Researcher: What surface does this minibinder cover on its target, the bifunctional protein PyrR from Betaproteobacteria?

Target: MNLPNAENLIESLKNKINEMIDENTVLIGVQRGGELILQKILPSLGSAVATGSIDTSFYRDDFSSRGLKIKNKPSKIDTEINGKHIILIDDVFSSGRTVRAAMNEIFDYGRPDKITLAVLIDRNEQELPISPQICIEKISLSKNQHLELVLDENKKFTFQLKESHV

Starting binder: SEERKEIKEYRKYYLKKFKKLIKRIGLKNQDKAYKKFKDYLEKYPKSALNSEKIHEVINEIIKEFQQ

Predicted complex (target, then binder):
């Protein structure tokens, strides 16, 4: 199976997000992939828009077995989110558990009117009643496969497929 | 100073996150665990600027109190 072209998916996602932005919009990237996508697209968006970045580690369902991710940084949202329309950006949607944790983190900061989930890839492996409103591509992978968005030395995004041994 | 303001901000962030975390996972002896983390931040204030180190410390404290 050929992995999709990450740069093309990001451009498509940017175009869909750009169609939605207004003065009530806040773009929030889920660390790390969603945050990286947001940083990539932000300079080419057609309007100024408030942004944020969130760490989901403190709310993960598997915390007791896996602990905090060492590399994640504190959440940072430098704007009021009460009453706002959040566009929540992530790279790969799988079980929905990361998005559930992201929503818990968001609600620590306030009460948005609406959250729109936008992802590059939906693996169609929902374990929760959560699905993206914006999804550029759907792909099926095996349970032991992990799809990772990476940024190379030339600032080009690619997908890497990794296999779990546990 | 700017560094001191940043340290205070992250200390507040991590104490709040830690308190919510230990409640959510049902950690035993929560008051002692919280005090241990708070004491760490007081002894090593600049550690609040190093998220990798703070995550390691939190993981170690959680492991100690989970039994």
């Amino acid at each position: 199976m050929n992995l999709p072209n990450a740069e093309n998916l990001i451009e498509s996602l940017k175009n869909k997000i750009n169609e939605m932005i207004d003065e009530n919009t806040v773009l929030i990237g889920v660390q790390r992939g969603g945050e990286l996508i947001l940083q990539k697209i932000l300079p080419s968006l057609g309007s100024a828009v408030a942004t944020g970045s969130i760490d989901t580690s403190f709310y993960r369902d598997d915390f007791s077995s896996r602990g905090l991710k060492i590399k994640n940084k504190p959440s940072k949202i430098d704007t009021e989110i009460n009453g706002k329309h959040i566009i929540l950006i992530d790279d790969v949607f799988s079980s929905g558990r990361t998005v559930r944790a992201a929503m818990n983190e968001i609600f620590d900061y306030g009460r948005p009117d609406k959250i729109t989930l936008a992802v590059l890839i939906d693996r169609n492996e929902q374990e929760l009643p959560i699905s993206p409103q914006i999804c550029i591509e759907k792909i099926s992978l095996s349970k032991n496969q992990h799809l990772e968005l990476v940024l190379d030395e030339n600032k080009k995004f690619t997908f890497q497929l990794k296999e779990s041994h546990v | 100073s700017e560094e001191r303001k940043e340290i205070k901000e992250y200390r507040k962030y991590y104490l709040k996150k830690f308190k919510k975390l230990i409640k959510r996972i049902g950690l035993k002896n929560q008051d002692k665990a919280y005090k241990k983390f708070k004491d760490y931040l007081e002894k090593y204030p600049k550690s609040a600027l190093n998220s990798e180190k703070i995550h390691e410390v939190i993981n170690e404290i959680i492991k100690e109190f989970q039994q």

Modeller: It covers loops bearing target F58, Y59 and P74, and helical positions including F63, E105 and D108, using its own helices 1 and 4. All structures and effects on binding here are computed, not measured.

Researcher: Each trial alters the best design so far, the parent. What do Y10D and Y13W do?

Modeller: They are predicted to strengthen binding, and both carry forward. Binder position 10 still touches target P74. The tryptophan trades a hydrogen bond to the target's S75 backbone for one to Y109, and reaches D55 and F58 as well as P74 and S75. Its broader ring plausibly helps, though neither change is tested alone.

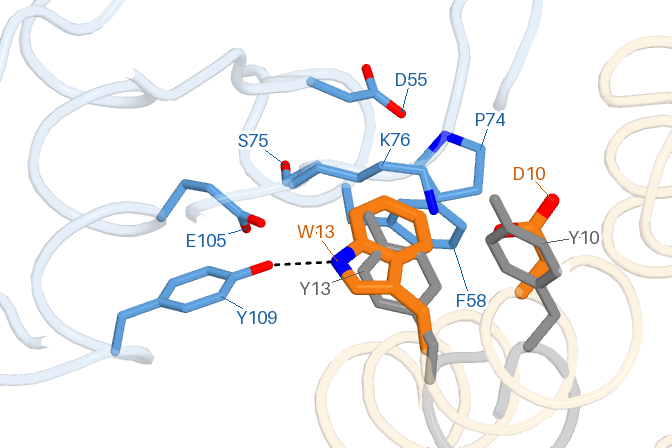
Y13W and Y10D near target F58, P74 and Y109, with old side chains gray, new ones orange and target residues blue. Throughout, dashed lines are the polar contacts of just the one model drawn; the text goes by what most predictions agree on, which may be fewer bonds.

Researcher: And R11K with D39E?

Modeller: They are level with the parent by the score, so it stays. Both preserve charge, and neither position has lasting contact with the target.

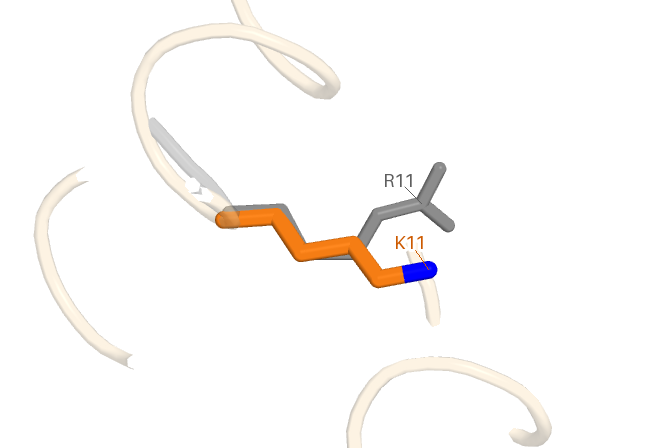
R11K, with no target residue close enough to draw.

Researcher: What about D39E with H55W?

Modeller: This pair outperforms in silico and joins the parent. The histidine touched target L68 and hydrogen-bonded to the I70 backbone; the tryptophan instead lies against target S57 and F58. Binder E39 remains off the interface and made little difference alongside R11K, so the larger aromatic face is the likelier cause.

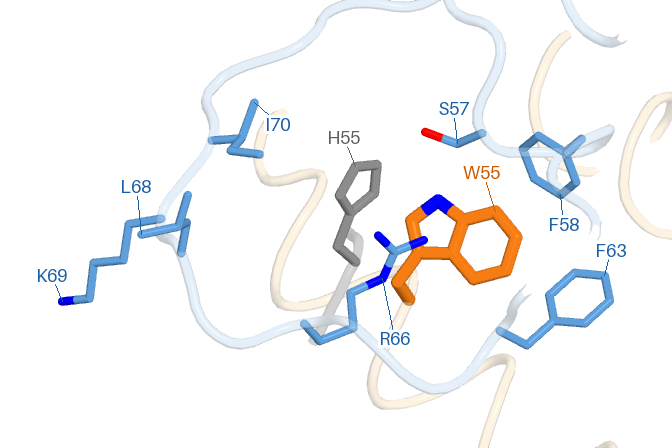
H55W near target S57, F58 and L68.

Researcher: How do W13A and Y14V fare?

Modeller: They are computed to be highly unfavorable and are dropped. Both rings covered target F58 and P74. With small side chains there, the binder cannot be placed reliably, perhaps because too much nonpolar contact is gone.

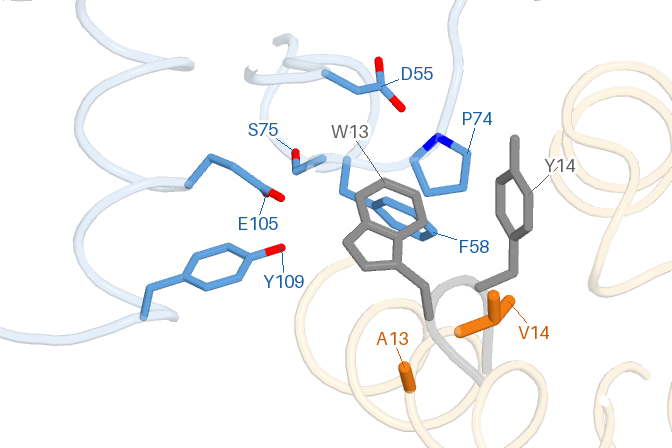
W13A and Y14V near target F58 and P74.

Researcher: And S51K with E52I?

Modeller: The design is far inferior by the score, leaving the parent in place. The serine hydrogen-bonded to the target's I70 backbone, whereas the lysine only grazes K71. Binder position 52 shifts from target K69 to I70. Adding a positive charge and removing a negative one may suit this lysine-rich loop poorly.

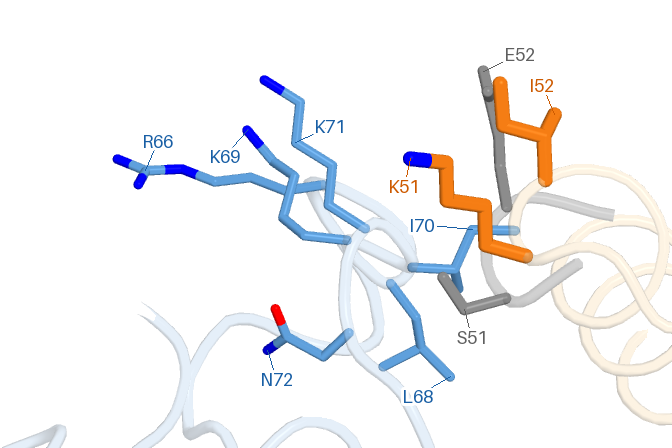
S51K and E52I near target K69, I70 and K71.

Researcher: What happens with W13Y and W55Y?

Modeller: They are predicted to diminish binding sharply and are discarded. Binder Y13 bonds to the target's S75 backbone but lacks the tryptophan's contacts with D55, F58 and Y109. Binder Y55 leaves target S57, hydrogen-bonds to D55 and reaches L68, I70 and N72. Touching more residues evidently need not mean fitting better.

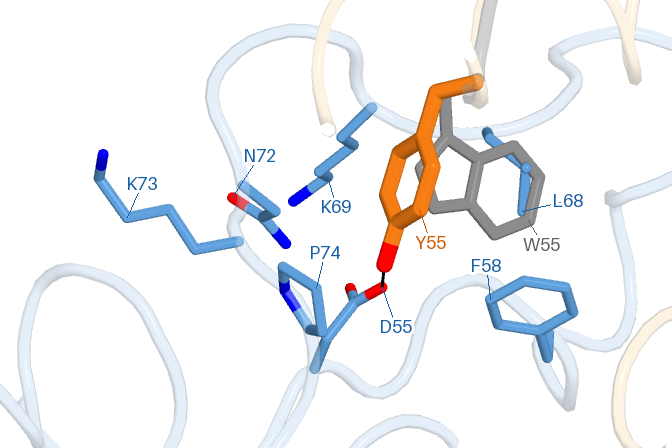
W55Y near target D55, F58 and L68, with the old binder laid onto the new pose.

Researcher: And Y14F with L21T?

Modeller: They underperform greatly in silico, so the parent stands. Binder position 14 still meets target F58 and P74, and position 21 still meets F58 and F63, so those contacts explain little. Smaller, more polar threonine may cover the rings less well, or the lost tyrosine hydroxyl may matter.

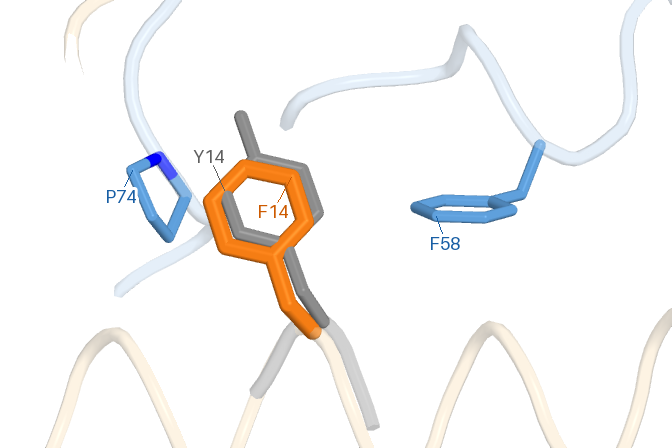
Y14F near target F58 and P74.

Researcher: What do F18K and L21A do?

Modeller: Binding is predicted to weaken severely, and neither is kept. The leucine spanned target F58 and F63, while the phenylalanine brushed F58. No dependable binding arrangement emerges. Alanine may leave a gap, and lysine may disturb the binder's own packing.

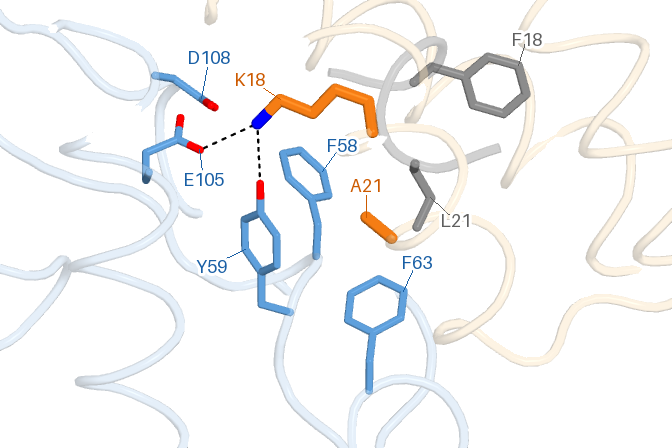
L21A and F18K near target F58 and F63.

Researcher: How about E6Q with E42D?

Modeller: This design is superior by the score and becomes the parent. Neither position consistently touches the target before or after, so contacts do not explain the gain.

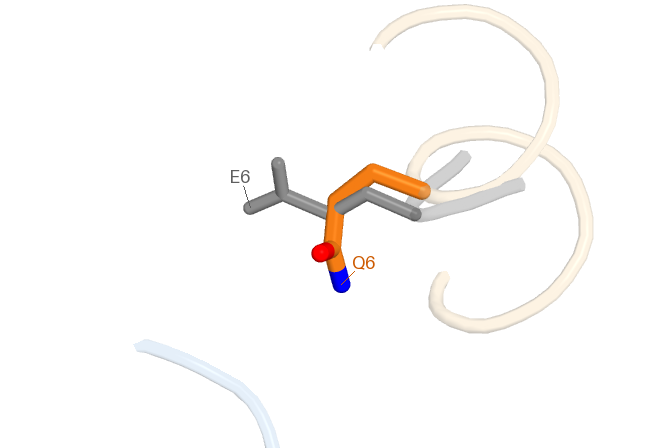
E6Q, with no target residue within drawing range.

Researcher: And K8L with V57I?

Modeller: The pair is computed to be unfavorable and is set aside. Both add nonpolar character away from the interface, and the contacts offer no reason for the decline.

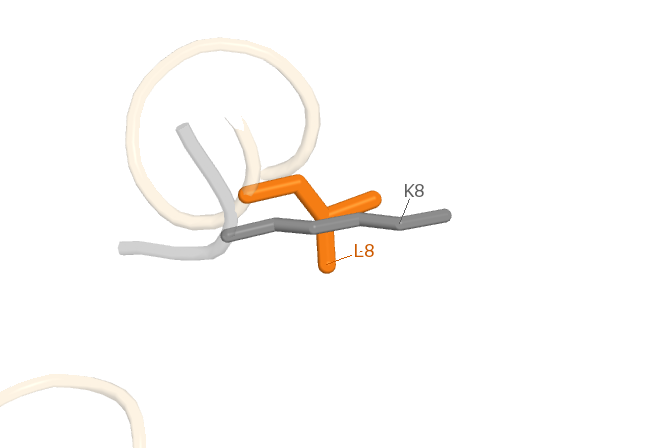
K8L, with no target residue near enough to show.

Researcher: What comes of K12E and F65Y?

Modeller: Predicted binding is essentially unchanged, as is the parent. The charge reversal and added hydroxyl fall at positions that do not engage the target.

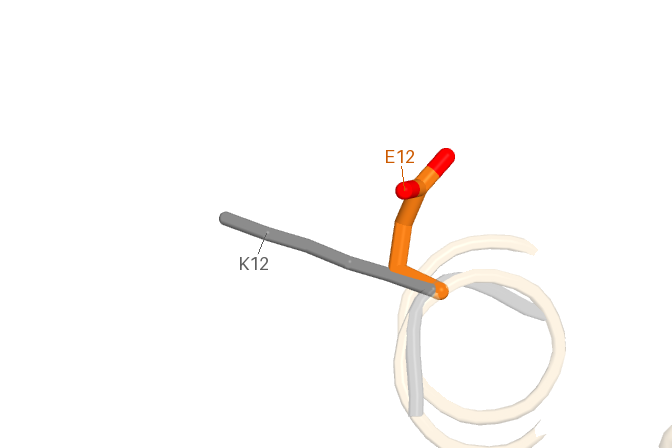
K12E, with no target residue close enough to appear.

Researcher: And D10N with I25V?

Modeller: They underperform in silico and are not retained. Asparagine keeps the contact with target P74 but removes a charge. Valine, one carbon shorter than isoleucine, only skims target F63. Either loss could be responsible.

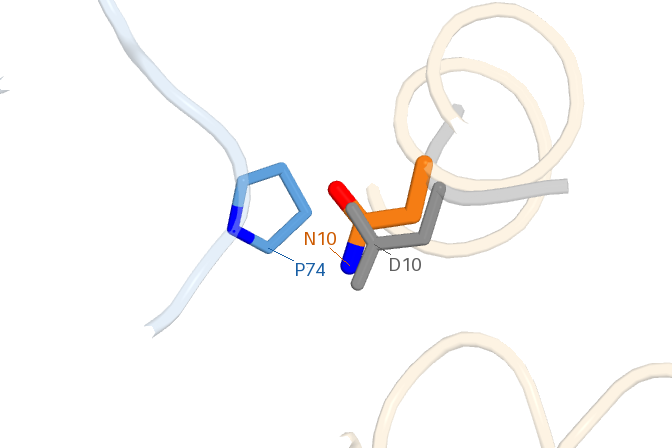
D10N beside target P74.

Researcher: What about K20Y with W55Y?

Modeller: These are predicted to weaken binding greatly, so the parent remains. Binder position 20 gives up its salt bridge with target D108 to rest against Y59. Binder Y55 again hydrogen-bonds to target D55, but loses the S57 and F63 contacts the tryptophan makes in this parent. Both trials with Y55 fare badly, though each includes another change.

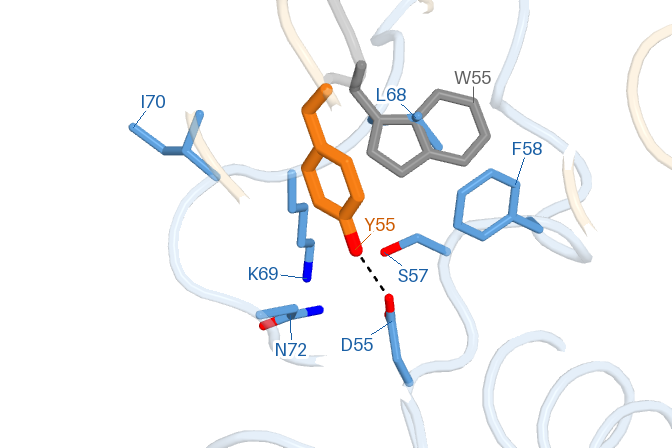
W55Y near target D55, S57 and F58.

Researcher: And I25D with I58V?

Modeller: They are much inferior by the score and are dropped. Aspartate hardly reaches target F63, and binder V58 loses hold of target F58. Shortening both isoleucines probably uncovers those rings, and a carboxylate is a poor partner for a phenyl face.

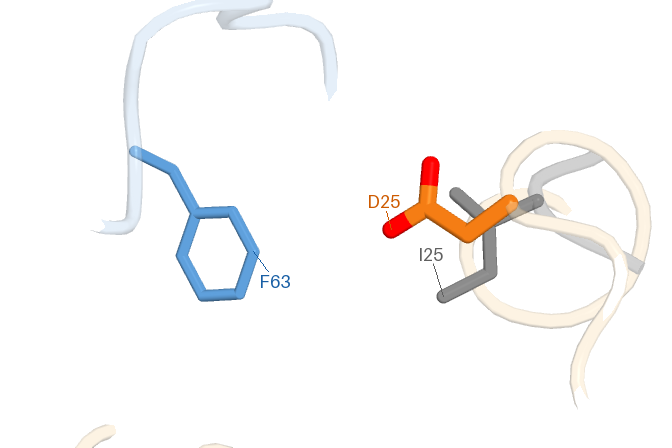
I25D beside target F63.

Researcher: How do D10Q and L21M compare?

Modeller: They are predicted to diminish binding and do not carry forward. Glutamine still touches target P74, and methionine F58 and F63, so the cause is unclear. The missing charge or methionine's greater flexibility might contribute.

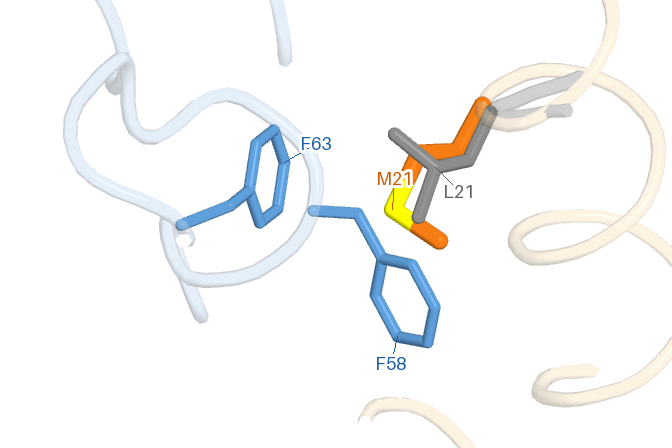
L21M near target F58 and F63.

Researcher: And K17R with E52M?

Modeller: The combination is computed to be strongly unfavorable, and the parent stays. Arginine preserves the salt bridges to target E105 and D108. Methionine still touches target K71 but cannot complement its charge, and binder I25 loses target F63. Lost charge pairing or arginine's bulk could be the cause.

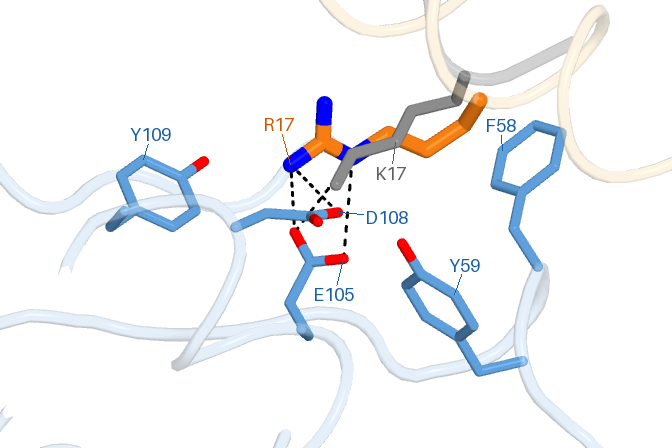
K17R near target F58, E105 and D108.

Researcher: What do W13M and I25Y do?

Modeller: They underperform heavily in silico and are discarded. Methionine removes the ring that covered target F58 and P74 and hydrogen-bonded to Y109, while tyrosine may crowd target F63. The binder's placement becomes uncertain, so both explanations are tentative.

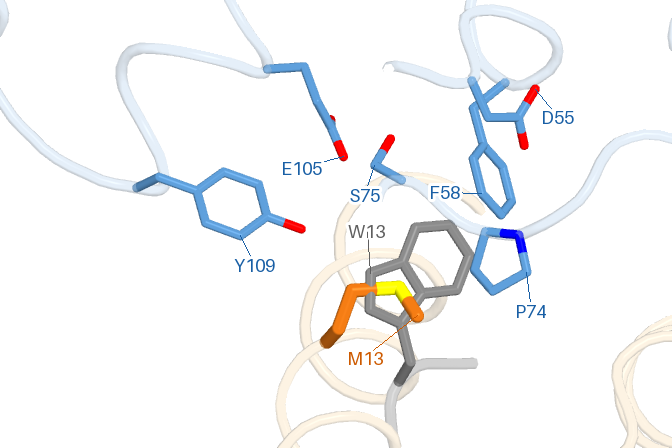
W13M near target F58, P74 and Y109.

Researcher: Which design is best overall?

Modeller: The parent carrying E6Q, Y10D, Y13W, D39E, E42D and H55W. It is far superior to the start by the score, and its interface is predicted with confidence.

Final binder: SEERKQIKEDRKWYLKKFKKLIKRIGLKNQDKAYKKFKEYLDKYPKSALNSEKIWEVINEIIKEFQQ

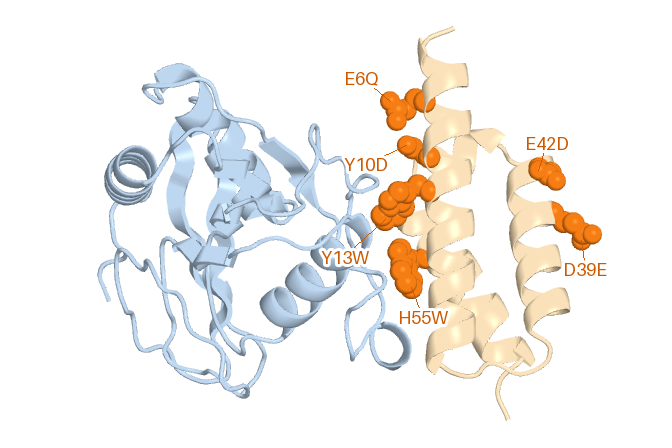
The final complex, with the target pale blue, the binder pale orange and side chains differing from the start as orange spheres.

Researcher: So what does this target want from a binder?

Modeller: The predictions favor generous nonpolar cover of target F58, F63 and P74, though paired changes leave individual contributions uncertain. On the binder, that means tryptophans at 13 and 55, the first also hydrogen-bonding to target Y109, with tyrosine at 14, leucine at 21 and isoleucines at 25 and 58. Binder I62 adds contact with target F63.

Around this patch, the favored design places binder K17 against target E105 and D108, binder K20 against D108, and binder R24 against the target's F58 backbone and Y59. It keeps binder D10 by target P74, and small polar S51 and acidic E52 by the lysine-rich loop. The predictions argue against shrinking the nonpolar side chains or making them polar, swapping either tryptophan for tyrosine, and removing the charges that complement the target.